Interviewer: What is the target?

Designer: Nitric oxide dioxygenase from Shimia thalassica, or possibly one domain of it.

Interviewer: The target sequence is: MGSWKQVGAYRHMEDAQAKLVEQSYVCVFARKAELATKFYDHLFQQNPDLRALFQEDMYVQREMFVSILAMILKFASRPQTFHELASRLARQHENLGVSHAQYAMAVDALMAALQDVLQNEMAPETAQAWKKAIQELVSHMAPQNA

The starting minibinder, our first parent, is: SERIREIEERMEELREEIEALDEKLAELLMAIFDTGSITTENPEFNRLYKEFKKYDREYSRLMKELYRLMKELERLEREEERQ

Modelled complex:
């Protein structure tokens, strides 16, 4: 049947994506403060009342959030670590009552921030690899039946 | 291409240091998430967060150096293609 072929194709894609993602992780980490600024700019445009709560000393929370996301996405090629981090992150969001729309807004803001920051240095194949890594993160955090 | 080999060796050293920090930072994140209360009023969270910031700062410094070397390697490879 086809199950052995799916395993082989998965491994080939993982090797190619791992190389592209490895190069992109370095670029993302080197610019994570800029990425955080762009992410929260998008988020505050949709939620202007939150802007008043974020002053310069709130800057630490912004960098921590981006560091957490970048760290989790870096482990996409190491499924055990990725699963442990993603499941813990999902539990934190479950208790906060985050709506489906709020989840979608945060994902949209992250994708827009990645485009804004990395557009000049990101090849189309690298952008596709990041999109696939983010989709894999979302699939670990969201129920398949929902 | 002796210069390219030197850059590649330094990049490999950086990747090894970064990989060791990956493990430490992942363990710290799991411990932070396991506190259950991610707030500055939680003393356990504050202690773990200070430790996470210390290693994250070193991690970011190593990543910036690696990025700079990757850009230099790309430049040198382009120069070899012109010859």
């Amino acid at each position: 049947m086809g199950s052995w072929k799916q395993v082989g194709a998965y491994r080939h894609m993982e090797d190619a994506q791992a190389k592209l993602v490895e190069q992109s992780y370095v670029c993302v980490f080197a610019r994570k403060a800029e990425l955080a600024t762009k992410f929260y700019d998008h988020l505050f445009q949709q939620n202007p009342d939150l802007r008043a709560l974020f002053q310069e000393d709130m800057y630490v929370q912004r960098e921590m959030f981006v560091s957490i996301l970048a760290m989790i996405l870096k482990f996409a090629s190491r499924p055990q670590t990725f699963h442990e981090l993603a499941s813990r992150l999902a539990r934190q969001h479950e208790n906060l009552g985050v709506s489906h729309a709020q989840y979608a807004m945060a994902v949209d803001a992250l994708m827009a921030a990645l485009q804004d920051v990395l557009q000049n240095e990101m090849a189309p194949e690298t952008a596709q690899a990041w999109k696939k890594a983010i989709q894999e993160l979302v699939s670990h955090m969201a129920p398949q039946n929902a | 291409s002796e210069r390219i080999r030197e850059i590649e060796e330094r990049m490999e050293e950086l990747r090894e240091e970064i990989e060791a920090l990956d493990e430490k930072l992942a363990e710290l994140l799991m411990a932070i998430f396991d506190t259950g209360s991610i707030t500055t009023e939680n003393p356990e969270f504050n202690r773990l967060y200070k430790e996470f910031k210390k290693y994250d700062r070193e991690y970011s410094r190593l990543m910036k150096e690696l990025y700079r070397l990757m850009k230099e390697l790309e430049r040198l490879e382009r120069e070899e293609e012109r010859q």

Where does it sit?

Designer: Two binder helices and their connecting loop lie across a mostly helical site, where hydrophobic side chains are bordered by charged ones. All structures and binding effects here are predictions from computer models, not measurements.

Interviewer: Are the binder substitutions L29W and I38S likely to strengthen binding?

Designer: No, they probably weaken it greatly. In the parent, L29 on the first helix nestles against target I68, M71 and L85, while loop residue I38 meets target Q92. The candidate has no reliable docking arrangement. Tryptophan may be too bulky, though I can't separate the two changes.

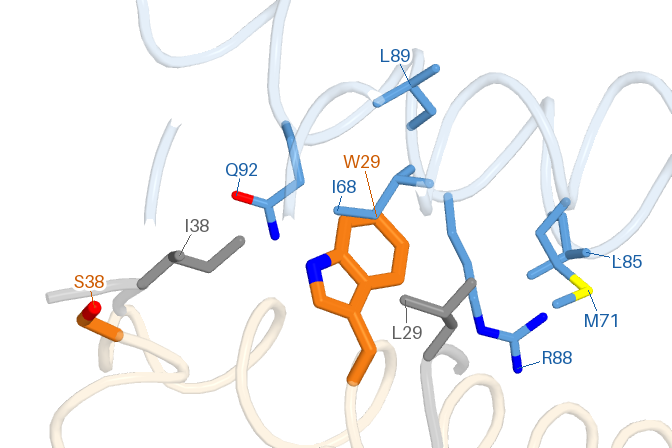
L29W and I38S overlaid on the parent's pose near target I68, M71, L85 and Q92, with old side chains gray, new ones orange and target residues blue. Each close-up shows one of several predicted models, with close polar atoms joined by dashes; the text follows the consensus of the predictions, so the two can differ.

Interviewer: Is the interaction likely to be reinforced by R15Q, D22E, Y49M and K53M?

Designer: No, likely undermined. Binder E22 pairs with target R78 instead of K74, and M49 trades target V60 for I68. Positions 15 and 53 make little or no contact. The binder shifts, and its second helix loses contacts with target V26, F29 and A30, which may explain the decline.

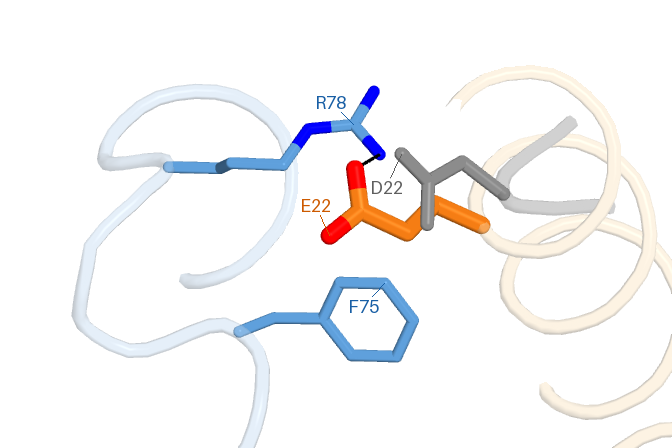
D22E with target F75 and R78, the parent overlaid on the new pose.

Interviewer: Are D34N and Y67M neutral together?

Designer: No, they're predicted to be strongly detrimental. Uncharged asparagine gives up the salt bridge to target R88, and methionine, narrower than tyrosine, no longer covers target V26. Either loss could matter.

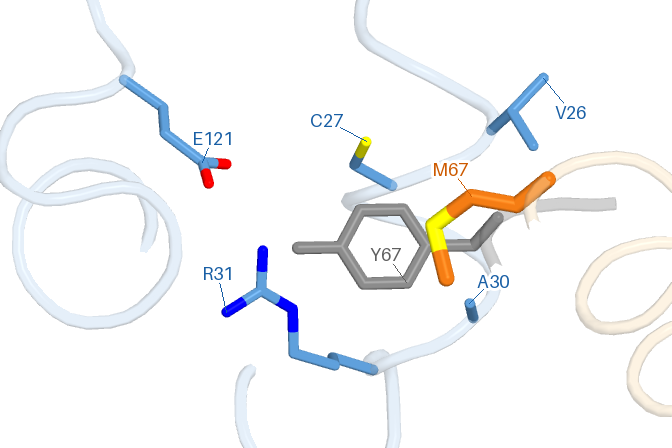
Y67M with target V26, C27 and A30.

Interviewer: What is the expected outcome of F52L and D56G?

Designer: Probably diminished binding. On the second helix, L52 leans toward target M71 instead of S67. Glycine removes D56's salt bridge to target K32 and hydrogen bond to S67, and may also loosen the helix.

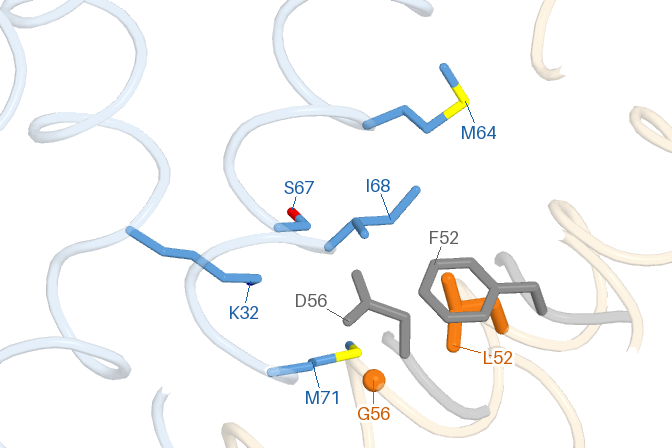
F52L and D56G with target K32, S67 and M71.

Interviewer: Are L29V and Y49W likely to strengthen binding?

Designer: No, they're probably neutral, so the parent stays. Valine keeps target I68 and L85 but falls short of M71. Tryptophan keeps target M64 and exchanges V60 for E63. Both may be tolerated, or their effects may cancel.

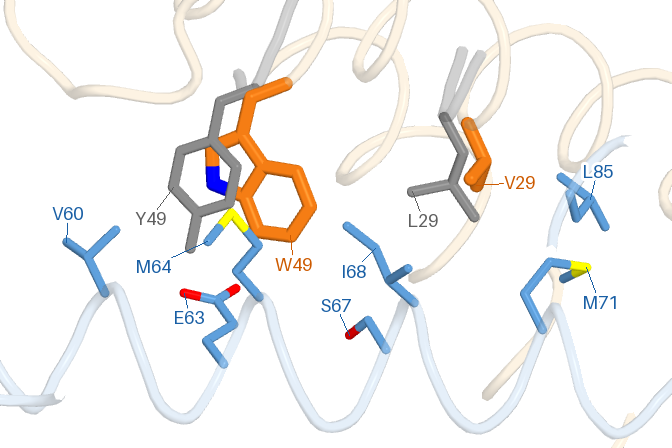
L29V and Y49W with target V60, E63, M64, I68, M71 and L85.

Interviewer: Would A26V and F52Y reinforce the interaction?

Designer: Yes, likely so. Binder A26 reaches only target F75, whereas valine also reaches T81 and L85, plausibly filling spare hydrophobic space. Y52 just grazes target S67 and M71. The contacts point toward valine, but the pair is untested apart. Both enter the new parent.

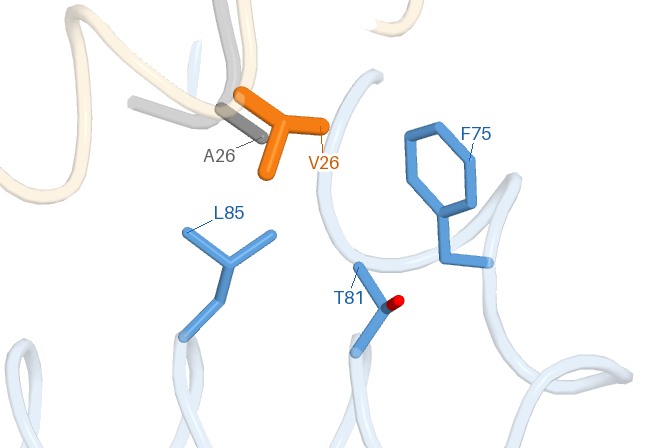
A26V with target F75, T81 and L85.

Interviewer: Are D22Q and S60D neutral for binding?

Designer: No, the prediction is detrimental. Binder D60 turns a hydrogen bond with target K32 into a salt bridge, but Q22 loses the bridge to target K74 and contact with F75. Nearby first-helix packing thins too, so the new charge pair apparently doesn't compensate.

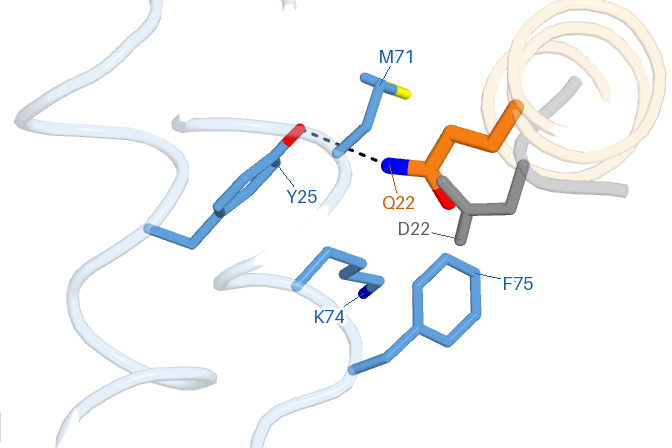
D22Q with target M71, K74 and F75.

Interviewer: What do you expect from M30Y?

Designer: Probably improved binding. Like methionine, tyrosine rests against target E84, L85 and R88, but it adds a hydrogen bond to E84. A ring with a polar tip seems suited to this partly charged edge. Binder Y52 also settles against target M64 and I68. This becomes the parent.

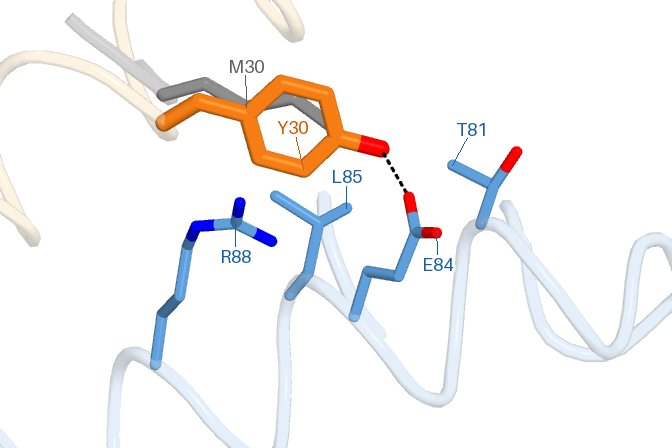
M30Y with target E84, L85 and R88.

Interviewer: Is E19W likely to strengthen binding?

Designer: No, it probably weakens it. Binder E19 has no lasting partner, and tryptophan finds target R78. However, binder V26 loses target L85, so a peripheral contact may come at the expense of a more central one.

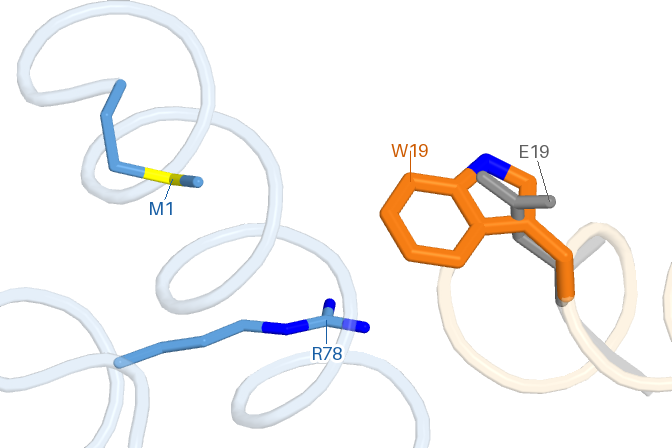
E19W with target R78.

Interviewer: Are F33L, D34Y, Y59D and L66R likely to reinforce the interaction?

Designer: No, they likely undermine it severely. Binder L33 loses target I68 and I72, and Y34 cannot form the R88 salt bridge. Binder D59 pairs with target K74 but leaves M71, while R66 abandons target V26. The pose shifts, and no single change can be blamed.

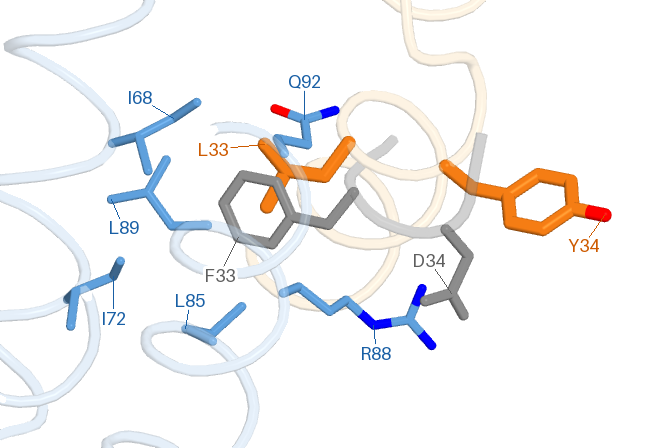
F33L and D34Y with target I68, I72, R88, L89 and Q92.

Interviewer: Is F33P a neutral change?

Designer: No, it's predicted to be highly detrimental. The parent's phenylalanine spans target I68, I72, R88, L89 and Q92, and with proline no dependable pose emerges. Proline removes the aromatic ring and tends to disrupt helices, and both effects may contribute.

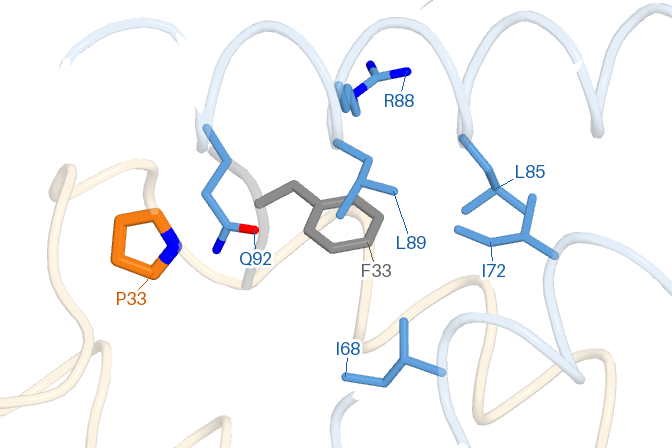
F33P overlaid on the parent's pose with target I68, I72, R88, L89 and Q92.

Interviewer: What is the expected outcome of M63Y?

Designer: Probably unchanged binding. This second-helix position keeps target V26 and F29, loses Y25 and gains a hydrogen bond to K74. That looks like an even trade, and methionine stays.

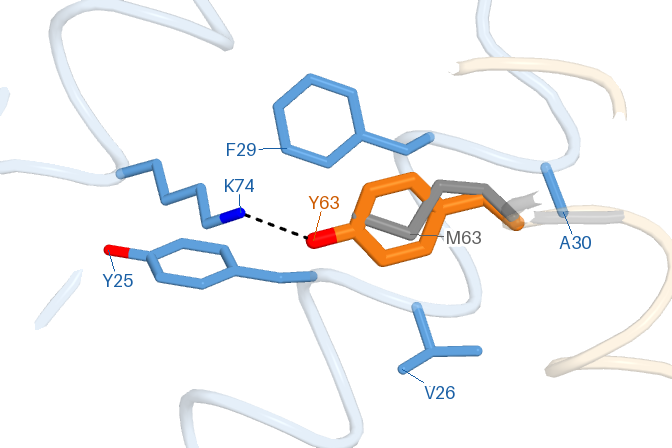
M63Y with target Y25, V26, F29 and K74.

Interviewer: Are D56Y and M63I likely to strengthen binding?

Designer: No, they probably weaken it sharply. Binder Y56 lies against target F29, K32 and S67 without aspartate's salt bridge or hydrogen bond. I63 exchanges target Y25 for A30, and binder Y52 loses target M64 and I68. The cost could lie in either substitution or their combination.

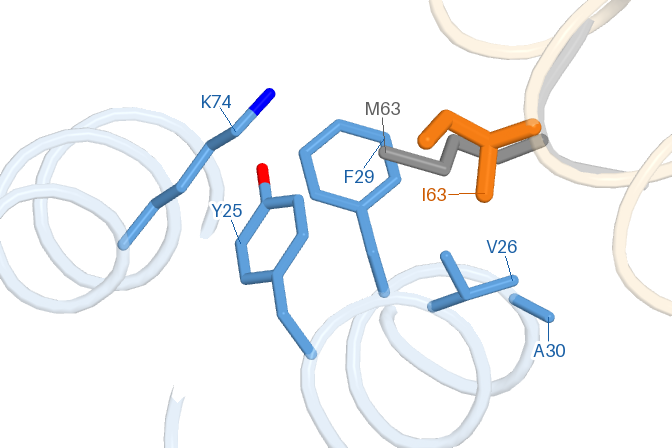
M63I with target Y25, V26, F29 and A30.

Interviewer: Would K24I with D56Y reinforce the interaction?

Designer: No, it's likely left as is, and the parent stands. Position 24 stays out of contact. Binder Y56 again loses the salt bridge, but here hydrogen-bonds to target S67 and also reaches M64. Losing that bridge alone therefore seems insufficient to explain the previous decline.

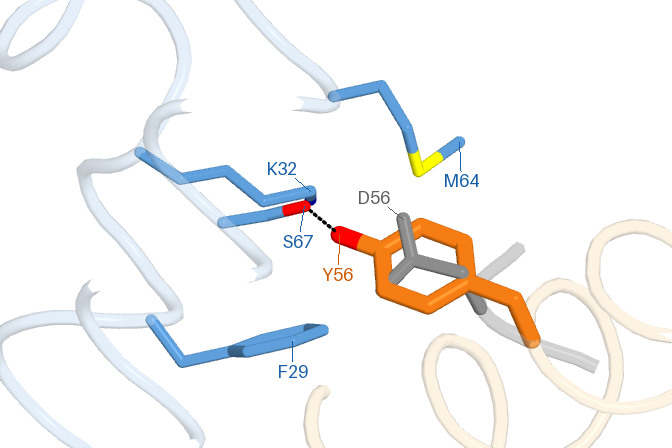
D56Y with target F29, K32, M64 and S67.

Interviewer: Is L66F neutral as far as binding goes?

Designer: No, it's expected to be very detrimental. Both side chains meet target V26, so local contacts don't explain it. Far away, binder F33 loses packing with target I72 and Q92, suggesting that the ring may alter how the binder sits.

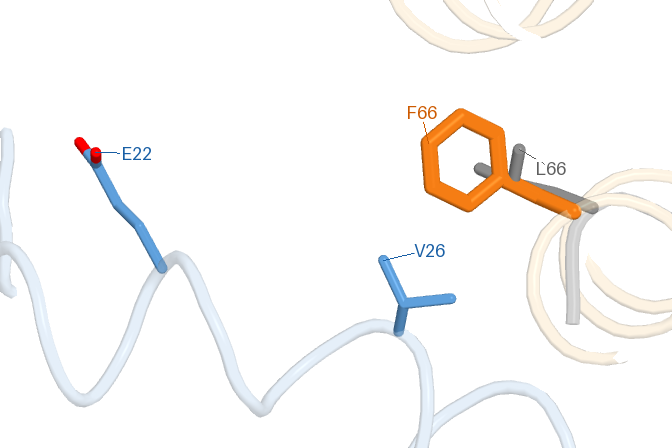
L66F with target E22 and V26.

Interviewer: What do you expect from V26L in the binder?

Designer: Probably much diminished binding. Leucine keeps target F75 and L85 and adds T81, yet binder Y52 loses target M64 and I68. I infer that this spot accommodates valine, while a longer side chain pushes the interface out of register.

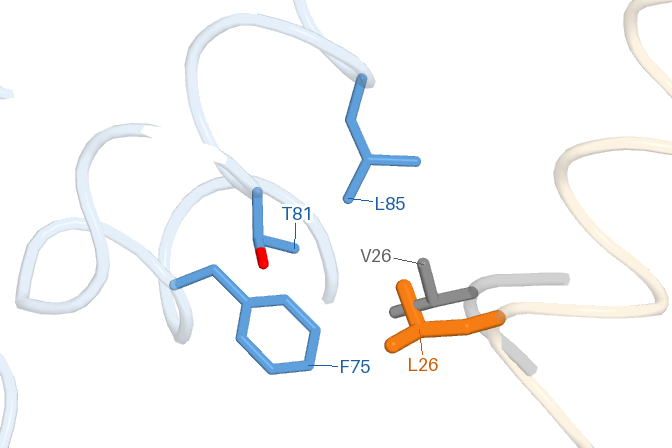
Binder V26L with target F75, T81 and L85.

Interviewer: Are T39S, T40K, M63I and E74K likely to strengthen binding?

Designer: Yes, likely. In the binder's loop, where neither threonine has a stable contact, K40 now lies against target Y59 and S39 brushes it. I63 adds target A30 while keeping Y25, V26 and F29. Binder K74 has no steady partner. Since M63I also appears in a poorer candidate, I can't credit it alone. All four enter the parent.

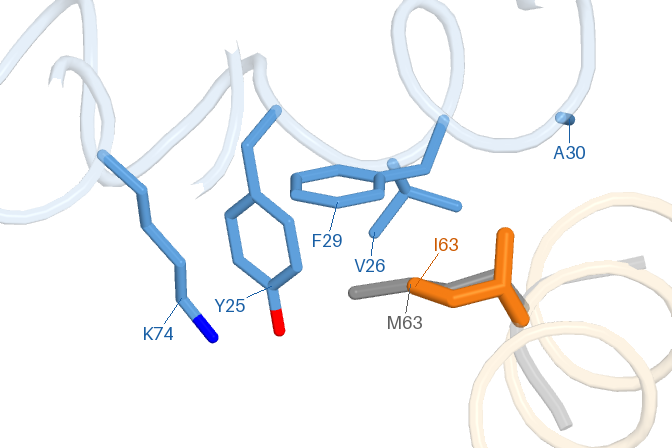
M63I with target Y25, V26, F29 and A30.

Interviewer: Is the interaction likely to be reinforced by D22H, V26F, S37L and F45I?

Designer: No, likely badly undermined. Binder H22 loses the salt bridge to target K74, while F26 spreads onto target M71 and I72. L37 makes only glancing contact, and I45 nothing lasting. The binder shifts, and its Y30 loses the hydrogen bond to target E84. Crowding at position 26 would fit the leucine result, but isn't isolated here.

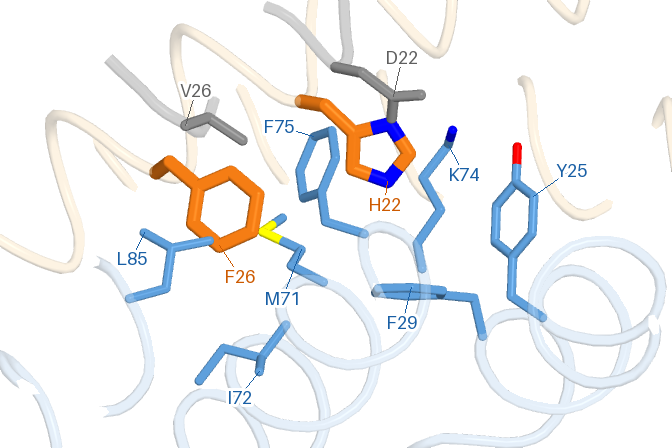
D22H and V26F with target M71, I72, K74, F75 and L85.

Interviewer: Is Y52H a neutral change?

Designer: No, it's predicted to be strongly detrimental. Tyrosine covers target M64 and I68, whereas the smaller, more polar histidine only skims S67. Binder K40 and Y49 also lose their links to target Y59 and the Q61 backbone. The larger ring probably helps seat this region.

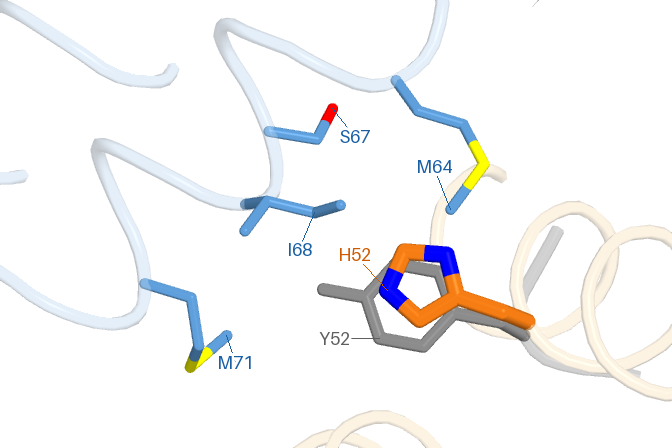
Y52H with target M64, S67 and I68.

Interviewer: Which design comes out best overall?

Designer: The parent carrying A26V, M30Y, T39S, T40K, F52Y, M63I and E74K. Its interface is confidently modelled, and its predicted binding is far better than the start's.

Its sequence is: SERIREIEERMEELREEIEALDEKLVELLYAIFDTGSISKENPEFNRLYKEYKKYDREYSRLIKELYRLMKELKRLEREEERQ

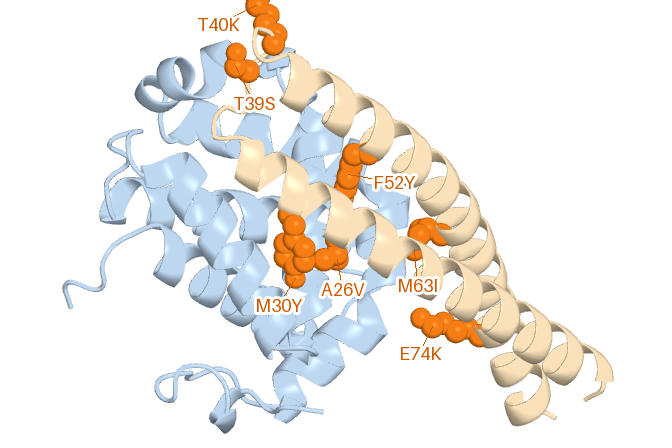
The final complex, with the target pale blue, the binder pale orange and side chains that differ from the start as orange spheres.

Interviewer: What does this target want from a binder?

Designer: The predictions favor closely fitted hydrophobic side chains with polar partners around them. On the binder's first helix, that means valine at 26 against target F75 and L85, an aliphatic residue at 29, tyrosine at 30 beside target E84, and phenylalanine at 33 against target I72 and L89. Binder D22 and D34 pair with target K74 and R88, and every candidate replacing either fares worse, though always with other changes.

On the second helix, they favor tyrosine at 52 over target M64 and I68, and keeping binder Y59, L66 and Y67 along the patch around target V26 and F29. Positions 49, 56 and 63 appear more adaptable, depending on accompanying changes.

They disfavor proline at 33, histidine at 52, phenylalanine at 66, anything larger than valine at 26, and tryptophan at 19 or possibly 29. An added contact appears useful only when the rest of the interface stays well seated.